# Engineering a nanobody against an SMI1/KNR4 family protein

The target is an SMI1/KNR4 family protein from Gammaproteobacteria, or possibly one domain of it.

Target sequence: MDTTKLSDTKLAALSAAHPTLPSEYFAYLRDVGWGEAVSGRMIYSGPVAPQDVYGATFSRTDIVLLGDDLQGYCFGYDRTASAYGETTPSGDWQAWPADKGLRHHVGA

Its binding site combines loops with short stretches of helix and strand, and mixes hydrophobic and acidic side chains. The binder is a nanobody (VHH) of 113 residues.

Starting sequence: DVQLVESGGGLVQPGGSLRLSCAASESLSNIKILAWYRQGPGEQRELVAVIFLSGRALYADSVKGRFTISRDNAKNMVYLLMSNLRPEDTAVYYCNRRGEDPWGQGTQVTVSS

The two are predicted to dock like this:
């Protein structure tokens, strides 16, 4: 499908605004881009607060969302645990195994 | 079965404006992510804008600053306000739930003098 790579200027600004996010994520936005990836997942152009998706009562402030699978699950990053993971349709967080990176999980 | 019906397209001169509408057959309160897509002649369908339940929006670089996506959950409507239109914005515009089948008929936008 169609993705749009972020410019170096946008990546620098985004990285500066989100110092706890892994460099792998910014490399993905540079090399693959945001939008509908070949895997069928939607990659956001930057981190999205879970409250924007699940409502203002979502309690986790340590999680940011990076995309979704078009099946009701979002995926993201836990900034405190330094781990990728996913939210169920109801918003429950589950960390992904630490032995694989973002590209592996979102459809390298 | 949620149906999304696009409308508001038309012929407009460069620099002009249009407002596209997307009417949902069911409550938008339960639809967390909505998007506008477009498909130009001979091109693949591309993402234009995404809107989340809160109203937070994301935009393709080619339209950022010129287009505004919004949603009115009470009226079950999603809108795309397009300003400063250019010939390259000519396309059929689709409203969809995160790229899911089925797609609507779309609404044609033609930017030409």
């Amino acid at each position: 499908m169609d993705t749009t790579k972020l410019s170096d200027t946008k990546l620098a600004a985004l990285s500066a605004a989100h110092p706890t996010l892994p460099s792998e994520y910014f490399a993905y936005l540079r090399d693959v881009g945001w939008g509908e990836a070949v895997s069928g997942r939607m990659i956001y152009s930057g981190p999205v607060a879970p409250q924007d998706v699940y409502g203002a009562t979502f309690s986790r402030t340590d999680i940011v969302l990076l995309g979704d699978d078009l099946q009701g699950y979002c995926f993201g990053y836990d900034r405190t645990a330094s781990a990728y993971g996913e939210t169920t349709p109801s918003g429950d967080w589950q960390a992904w195994p630490a032995d694989k990176g973002l590209r592996h999980h979102v459809g390298a | 079965d949620v149906q999304l019906v696009e409308s508001g397209g038309g012929l407009v001169q460069p620099g002009g404006s249009l407002r596209l509408s997307c009417a949902a057959s069911e409550s938008l309160s339960n639809i967390k992510i909505l998007a506008w897509y477009r498909q130009g002649p001979g091109e693949q369908r591309e993402l234009v804008a995404v809107i989340f339940l809160s109203g937070r929006a994301l935009y393709a670089d080619s339209v950022k600053g010129r287009f505004t996506i919004s949603r009115d959950n009470a009226k079950n409507m999603v809108y795309l306000l397009m300003s400063n239109l250019r010939p390259e914005d000519t396309a059929v515009y689709y409203c969809n739930r995160r790229g899911e089948d089925p797609w609507g008929q779309g609404t044609q936008v033609t930017v030409s003098s």

Numbering runs sequentially along each chain, without antibody conventions. All structures and binding outcomes here are computed, and none has been tested by experiment.

At the start, the binder's CDR2 loop lies against target W34, Y44, V48, D52 and V53. CDR1 meets target V53, Y54 and D68, CDR3 reaches target L70, and framework Y37 hydrogen bonds to target E36. Each mutant is made from, and compared with, the parent sequence, meaning the best design so far.

## 1. F52V

Introducing F52V into the binder sharply lowers its predicted affinity for the target. In the parent, this CDR2 phenylalanine rests against target Y44, V48, D52 and V53, whereas the mutant has no reliable modelled placement. Valine is also hydrophobic but probably too short to span this patch.

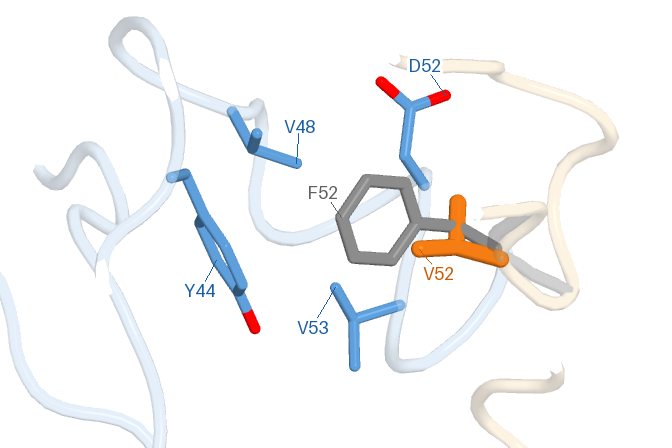
F52V laid onto the parent's pose near target Y44, V48, D52 and V53, with the old side chain gray, the new one orange and target residues blue. Only one of the repeated predictions is pictured each time, with dashes for its possible hydrogen bonds; a bond that most other predictions lack is treated as absent in the text.

## 2. L58E

With L58E, predicted binding deteriorates greatly relative to the parent. The CDR2 leucine lies against target W34 and Y44, and without it the complex cannot be modelled with confidence. A carboxylate likely pays heavily for shedding water beside these aromatic rings.

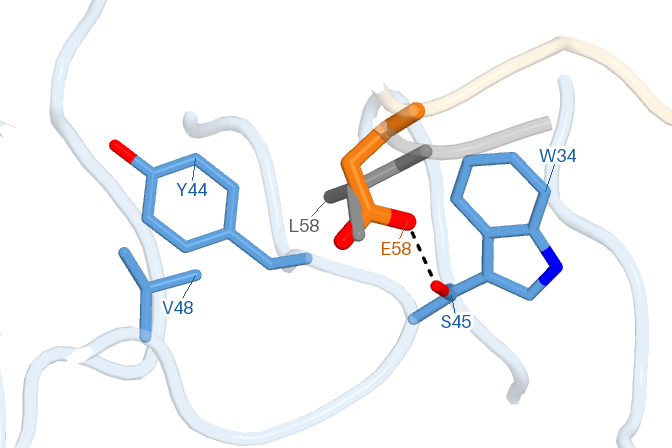
L58E beside target W34, Y44, S45 and V48.

## 3. K32Q

In this binder, K32Q strongly reduces predicted binding. The CDR1 lysine contacts target V53 and Y54, while the glutamine mutant finds no dependable pose. Lysine forms no salt bridge here, so its long hydrocarbon stem may be what matters, although its charge could also help near an acidic surface.

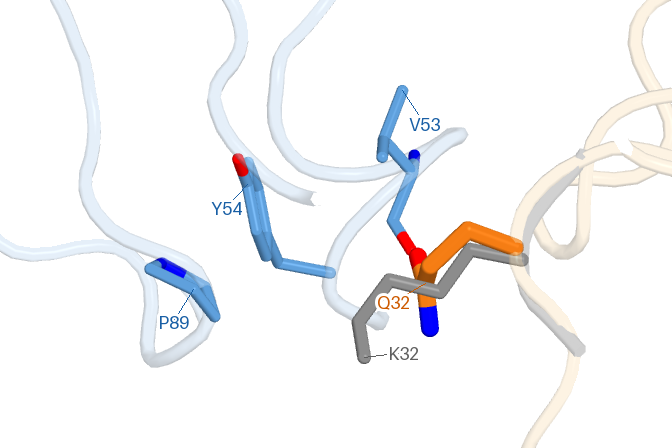
K32Q laid onto the parent's pose near target V53, Y54 and P89.

## 4. I33F

For I33F, the predicted effect on binding is unfavorable. The CDR1 isoleucine touches target D68, and phenylalanine extends that contact to V53 and C74. The added contacts do not explain the decline, though the bulky ring may fit awkwardly.

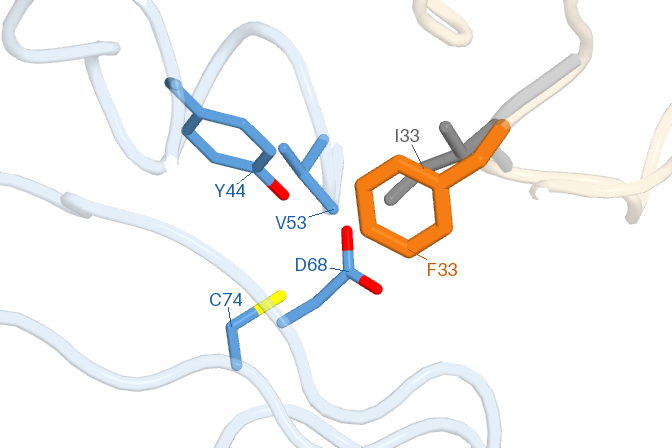
I33F among target Y44, V53, D68 and C74.

## 5. Y59W

Introducing Y59W leaves predicted affinity about the same. Tyrosine and tryptophan alike only graze target W34, suggesting that this CDR2 position is peripheral. Binder I33 gains contact with target V53 without evident benefit, and the starting sequence remains the parent.

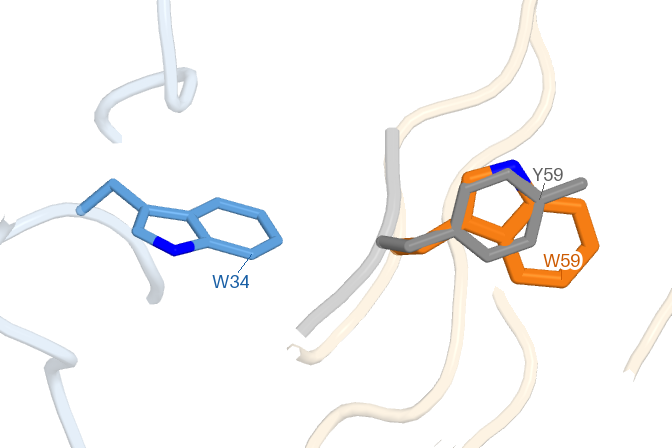
Y59W near target W34.

## 6. F52T, Y59E and G99P

With F52T, Y59E and G99P together, predicted binding deteriorates severely, and no trustworthy pose emerges. Binder Y59 and CDR3 residue G99 only brush target W34 and E36, respectively. Losing the F52 ring is therefore the likeliest cause, but the added charge and rigid proline may contribute.

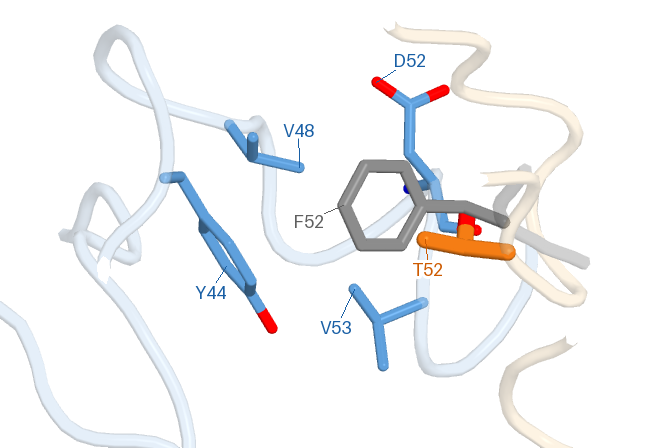
F52T laid onto the parent's pose near target Y44, V48, D52 and V53.

## 7. G99S

In this binder, G99S boosts predicted binding. The glycine skims target E36, whereas serine skims L70. Binder I33 also gains contact with target V53, but it did so in the neutral Y59W mutant too, so the contacts offer little explanation. Serine may steady CDR3 by restricting its backbone. This mutant becomes the parent sequence.

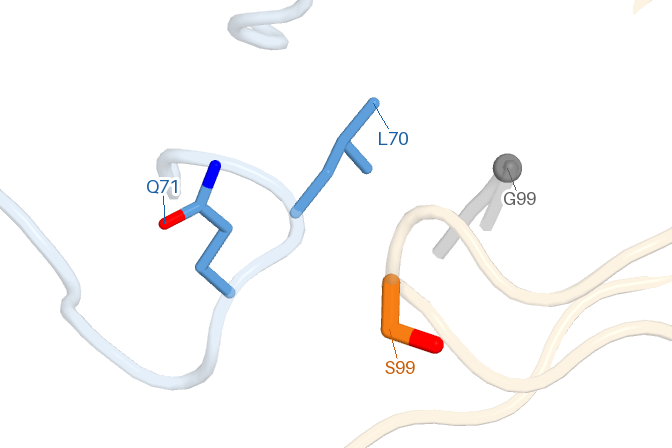
G99S near target L70 and Q71, with the old binder laid onto the new pose.

## 8. S54R

For S54R, the predicted effect is strongly unfavorable. The CDR2 serine sits against target D52 and hydrogen bonds to it through both backbone and side chain. Arginine might seem a natural partner for aspartate, yet the mutant cannot be placed reliably. This close approach probably needs a small hydrogen bond donor.

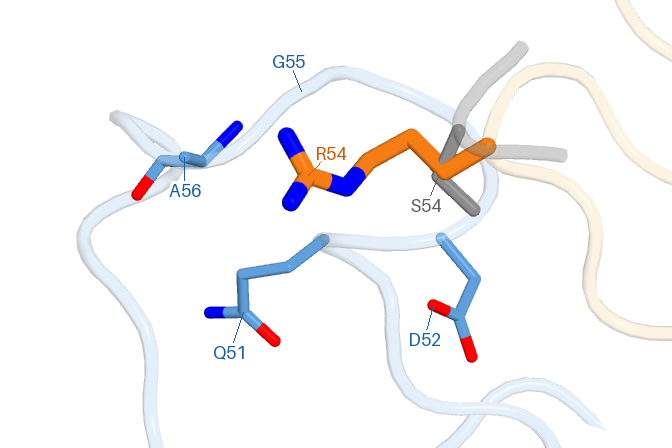
S54R near target Q51, D52, G55 and A56.

## 9. L34V

Introducing L34V keeps predicted affinity essentially level. Neither leucine nor valine at this CDR1 position makes lasting contact with the target, which fits the neutral result. The parent keeps L34.

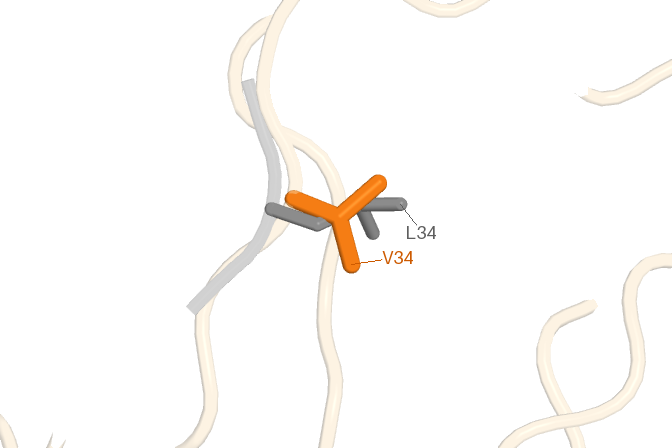
L34V, with no target residue close enough to be drawn.

## 10. F52I, L53A and L58F

With F52I, L53A and L58F, predicted binding falls far below the parent's, and the binder's position becomes uncertain. In the parent, L53 leans on target V53 and shares a backbone hydrogen bond with target D52, while L58 contacts target Y44. Trimming both F52 and L53 plausibly strips hydrophobic cover from target V53, but the mutations cannot be judged separately.

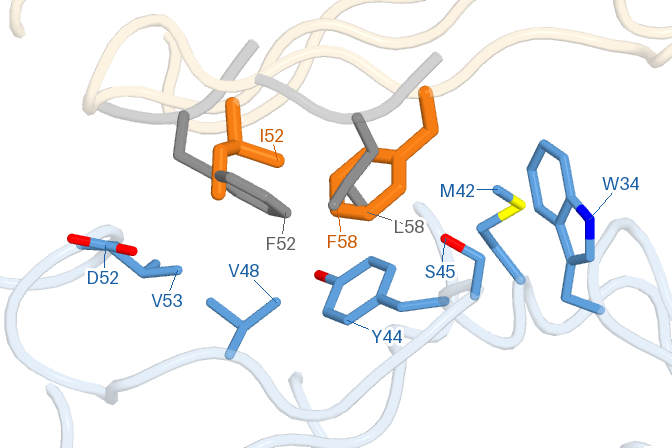
F52I and L58F near target W34, Y44, V48, D52 and V53.

## 11. I33L, Y59W and S99Y

Together, I33L, Y59W and S99Y greatly reduce predicted binding. Binder residue 33 trades target V53 and D68 for Y44, and residue 99 goes from brushing target L70 to resting on Q71. W59 still only grazes target W34, and binder F52 loses contact with target D52. Since Y59W alone was neutral in an earlier parent, suspicion falls on the other two mutations.

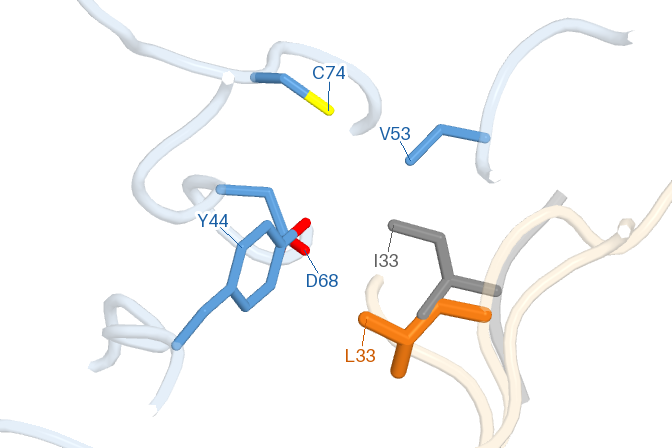
I33L among target Y44, V53, D68 and C74.

## 12. F52L, R98M and S99V

For F52L, R98M and S99V, the predicted effect is highly unfavorable, with no credible pose. In the parent's CDR3, R98 lies against target L70 and S99 just reaches it. Methionine removes a positive charge near target E36 and D68, while leucine removes the ring at binder position 52. Either could be costly, and valine's role is unresolved.

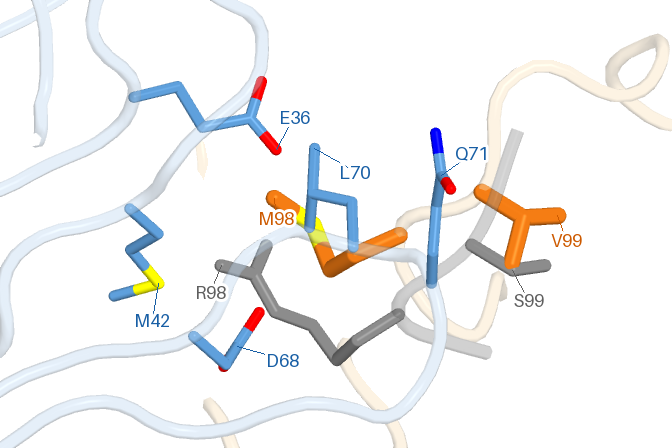
R98M and S99V laid onto the parent's pose near target E36, M42, D68, L70 and Q71.

## 13. F52I, S54D and Y59Q

Introducing F52I, S54D and Y59Q lowers predicted affinity steeply and leaves the binding geometry undefined. Besides losing the F52 ring, the binder replaces the serine bonded to target D52 with a like charge, which should repel it. The marginal contact of binder Y59 with target W34 probably matters less.

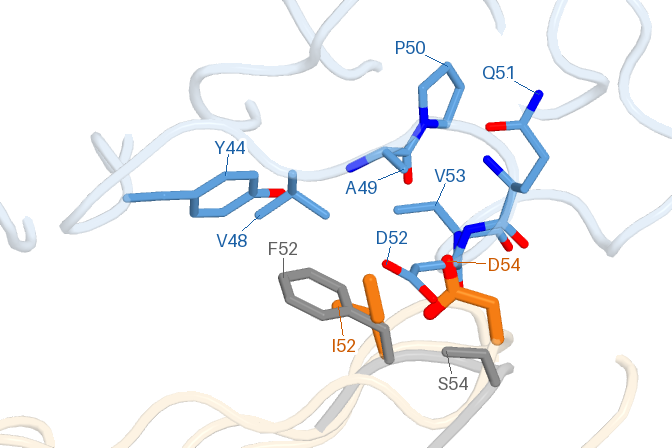
F52I and S54D laid onto the parent's pose near target Y44, V48, D52 and V53.

## 14. F52Q

With F52Q, predicted binding deteriorates markedly, and no stable placement is found. Glutamine reaches farther than valine, but its polar amide is probably a poor substitute for a flat, nonpolar ring against target Y44, V48 and V53.

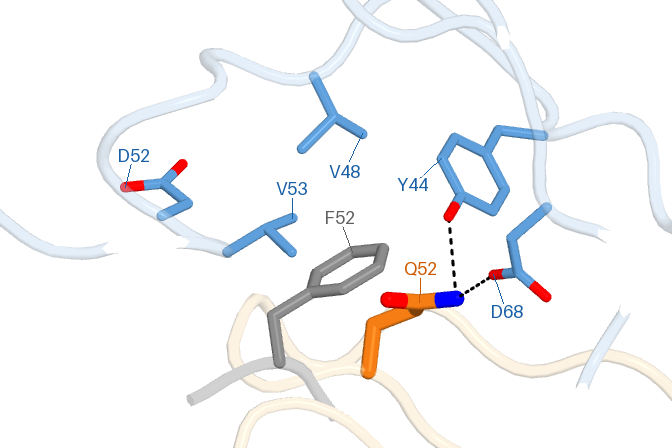
F52Q near target Y44, V48, D52, V53 and D68.

## 15. L53R, L58F and E100A

In this binder, L53R, L58F and E100A strongly reduce predicted binding, leaving no convincing pose. The parent's L53 and L58 contact target V53 and Y44, respectively, while E100 in CDR3 lightly touches target L70 and Q71. A charged arginine beside target V53 is a plausible culprit, though it is not tested alone.

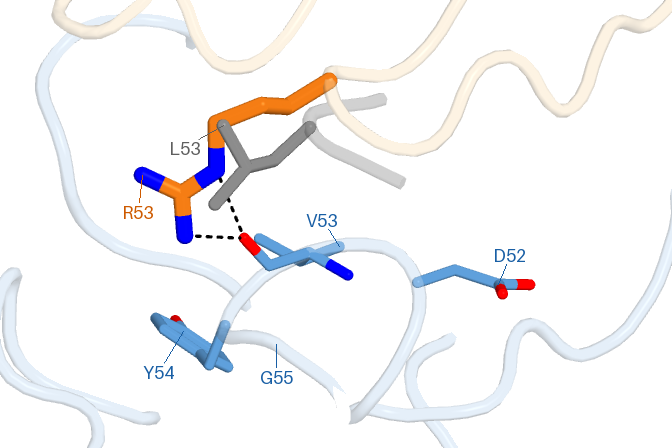
L53R beside target D52, V53, Y54 and G55.

## 16. K32I, F52M and R56K

For K32I, F52M and R56K, the predicted effect is very unfavorable, and the modelled arrangement is unreliable. The parent's R56, in CDR2, forms a salt bridge with target D52, and lysine at least preserves the charge. The other mutations remove side chains that contact target V53, each at a position already sensitive to a single change, making them likelier causes.

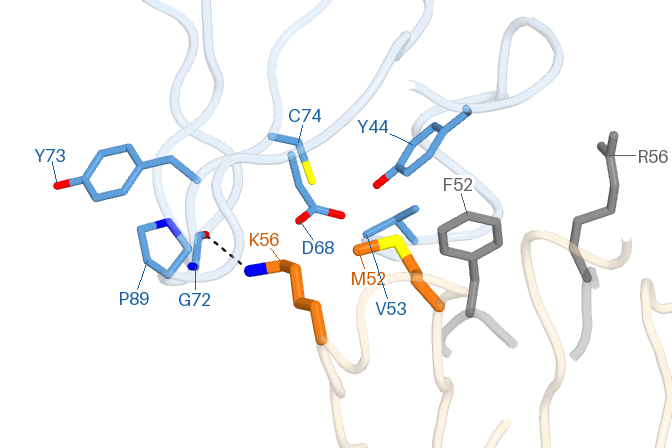
F52M and R56K with target Y44, V53, D68, Y73 and C74.

## 17. F52W, R56N and S99W

Introducing F52W, R56N and S99W drastically lowers predicted affinity, and no pose can be trusted. Tryptophan may crowd the patch around target Y44 and V53, or the space beside target L70, while asparagine forfeits the salt bridge to target D52. Their separate effects are unknown.

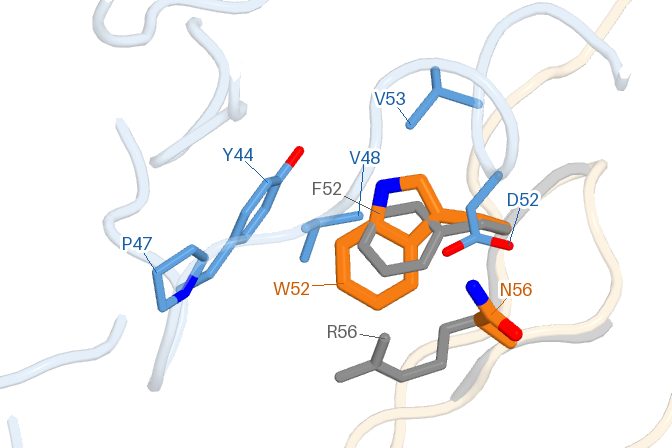
F52W and R56N laid onto the parent's pose near target Y44, P47, V48, D52 and V53.

## 18. F52Y

With F52Y, predicted binding deteriorates sharply, and the mutant lacks a well-defined pose. Tyrosine keeps the ring and adds only a hydroxyl. The patch formed by target Y44, V48 and V53 thus appears intolerant of extra length or polarity, even in an aromatic residue.

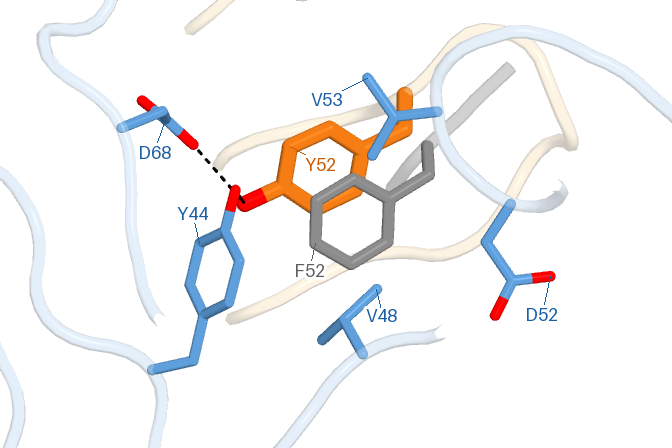
F52Y near target Y44, V48, D52, V53 and D68.

## 19. R56K, L58F and E100G

In this binder, R56K, L58F and E100G together boost predicted binding. K56 gives up the salt bridge but lies against target V48 as well as D52. F58 extends the leucine's contact with target Y44 to W34 and V48, as suits a broader aromatic side chain. Where E100 only skimmed target L70 and Q71, G100 forms a backbone hydrogen bond with L70.

Binder R98 also gains contact with target D68 and a backbone hydrogen bond with G72, while binder F52 loses contact with target D52. Glycine may let CDR3 settle closer, but no mutation can be credited alone. All three are carried forward. L58F and R56K appeared earlier in much poorer mutants, a reminder that a combination's outcome need not apply to each member.

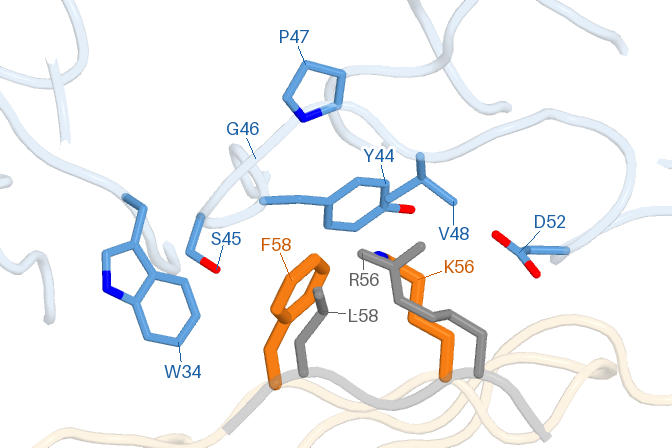
L58F and R56K near target W34, Y44, V48 and D52.

## The resulting design

The best design carries R56K, L58F, G99S and E100G. It is predicted to bind far better than the starting nanobody, with moderate confidence in the modelled interface.

Final sequence: DVQLVESGGGLVQPGGSLRLSCAASESLSNIKILAWYRQGPGEQRELVAVIFLSGKAFYADSVKGRFTISRDNAKNMVYLLMSNLRPEDTAVYYCNRRSGDPWGQGTQVTVSS

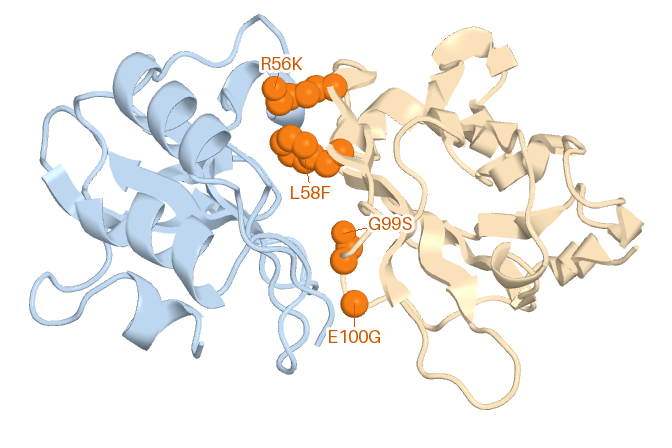
The final complex, with the target pale blue, the binder pale orange and side chains that differ from the start as orange spheres.

## What the target wants from a binder

The predictions favor hydrophobic cover over target W34, Y44, V48 and V53. At binder position 52 this means phenylalanine, since every replacement, alone or in combination, fares much worse. Position 58 suits leucine or, in the final combination, phenylalanine. Nearby, the models favor lysine at 32, isoleucine at 33 and leucine at 53, the last on evidence from combinations only.

Target D52 is best met by the backbone of binder residues 53 and 54 and the small hydroxyl of S54, while a salt bridge from position 56 appears dispensable. In CDR3, the favored design keeps R98, which forms salt bridges with target E36 and D68, followed by small residues whose backbones hydrogen bond to target L70.

The predictions argue against glutamine at binder position 32, phenylalanine at 33, arginine at 54 and glutamate at 58, and less directly against large side chains at 99. Positions 34 and 59 tolerate the conservative changes tried, without predicted gain.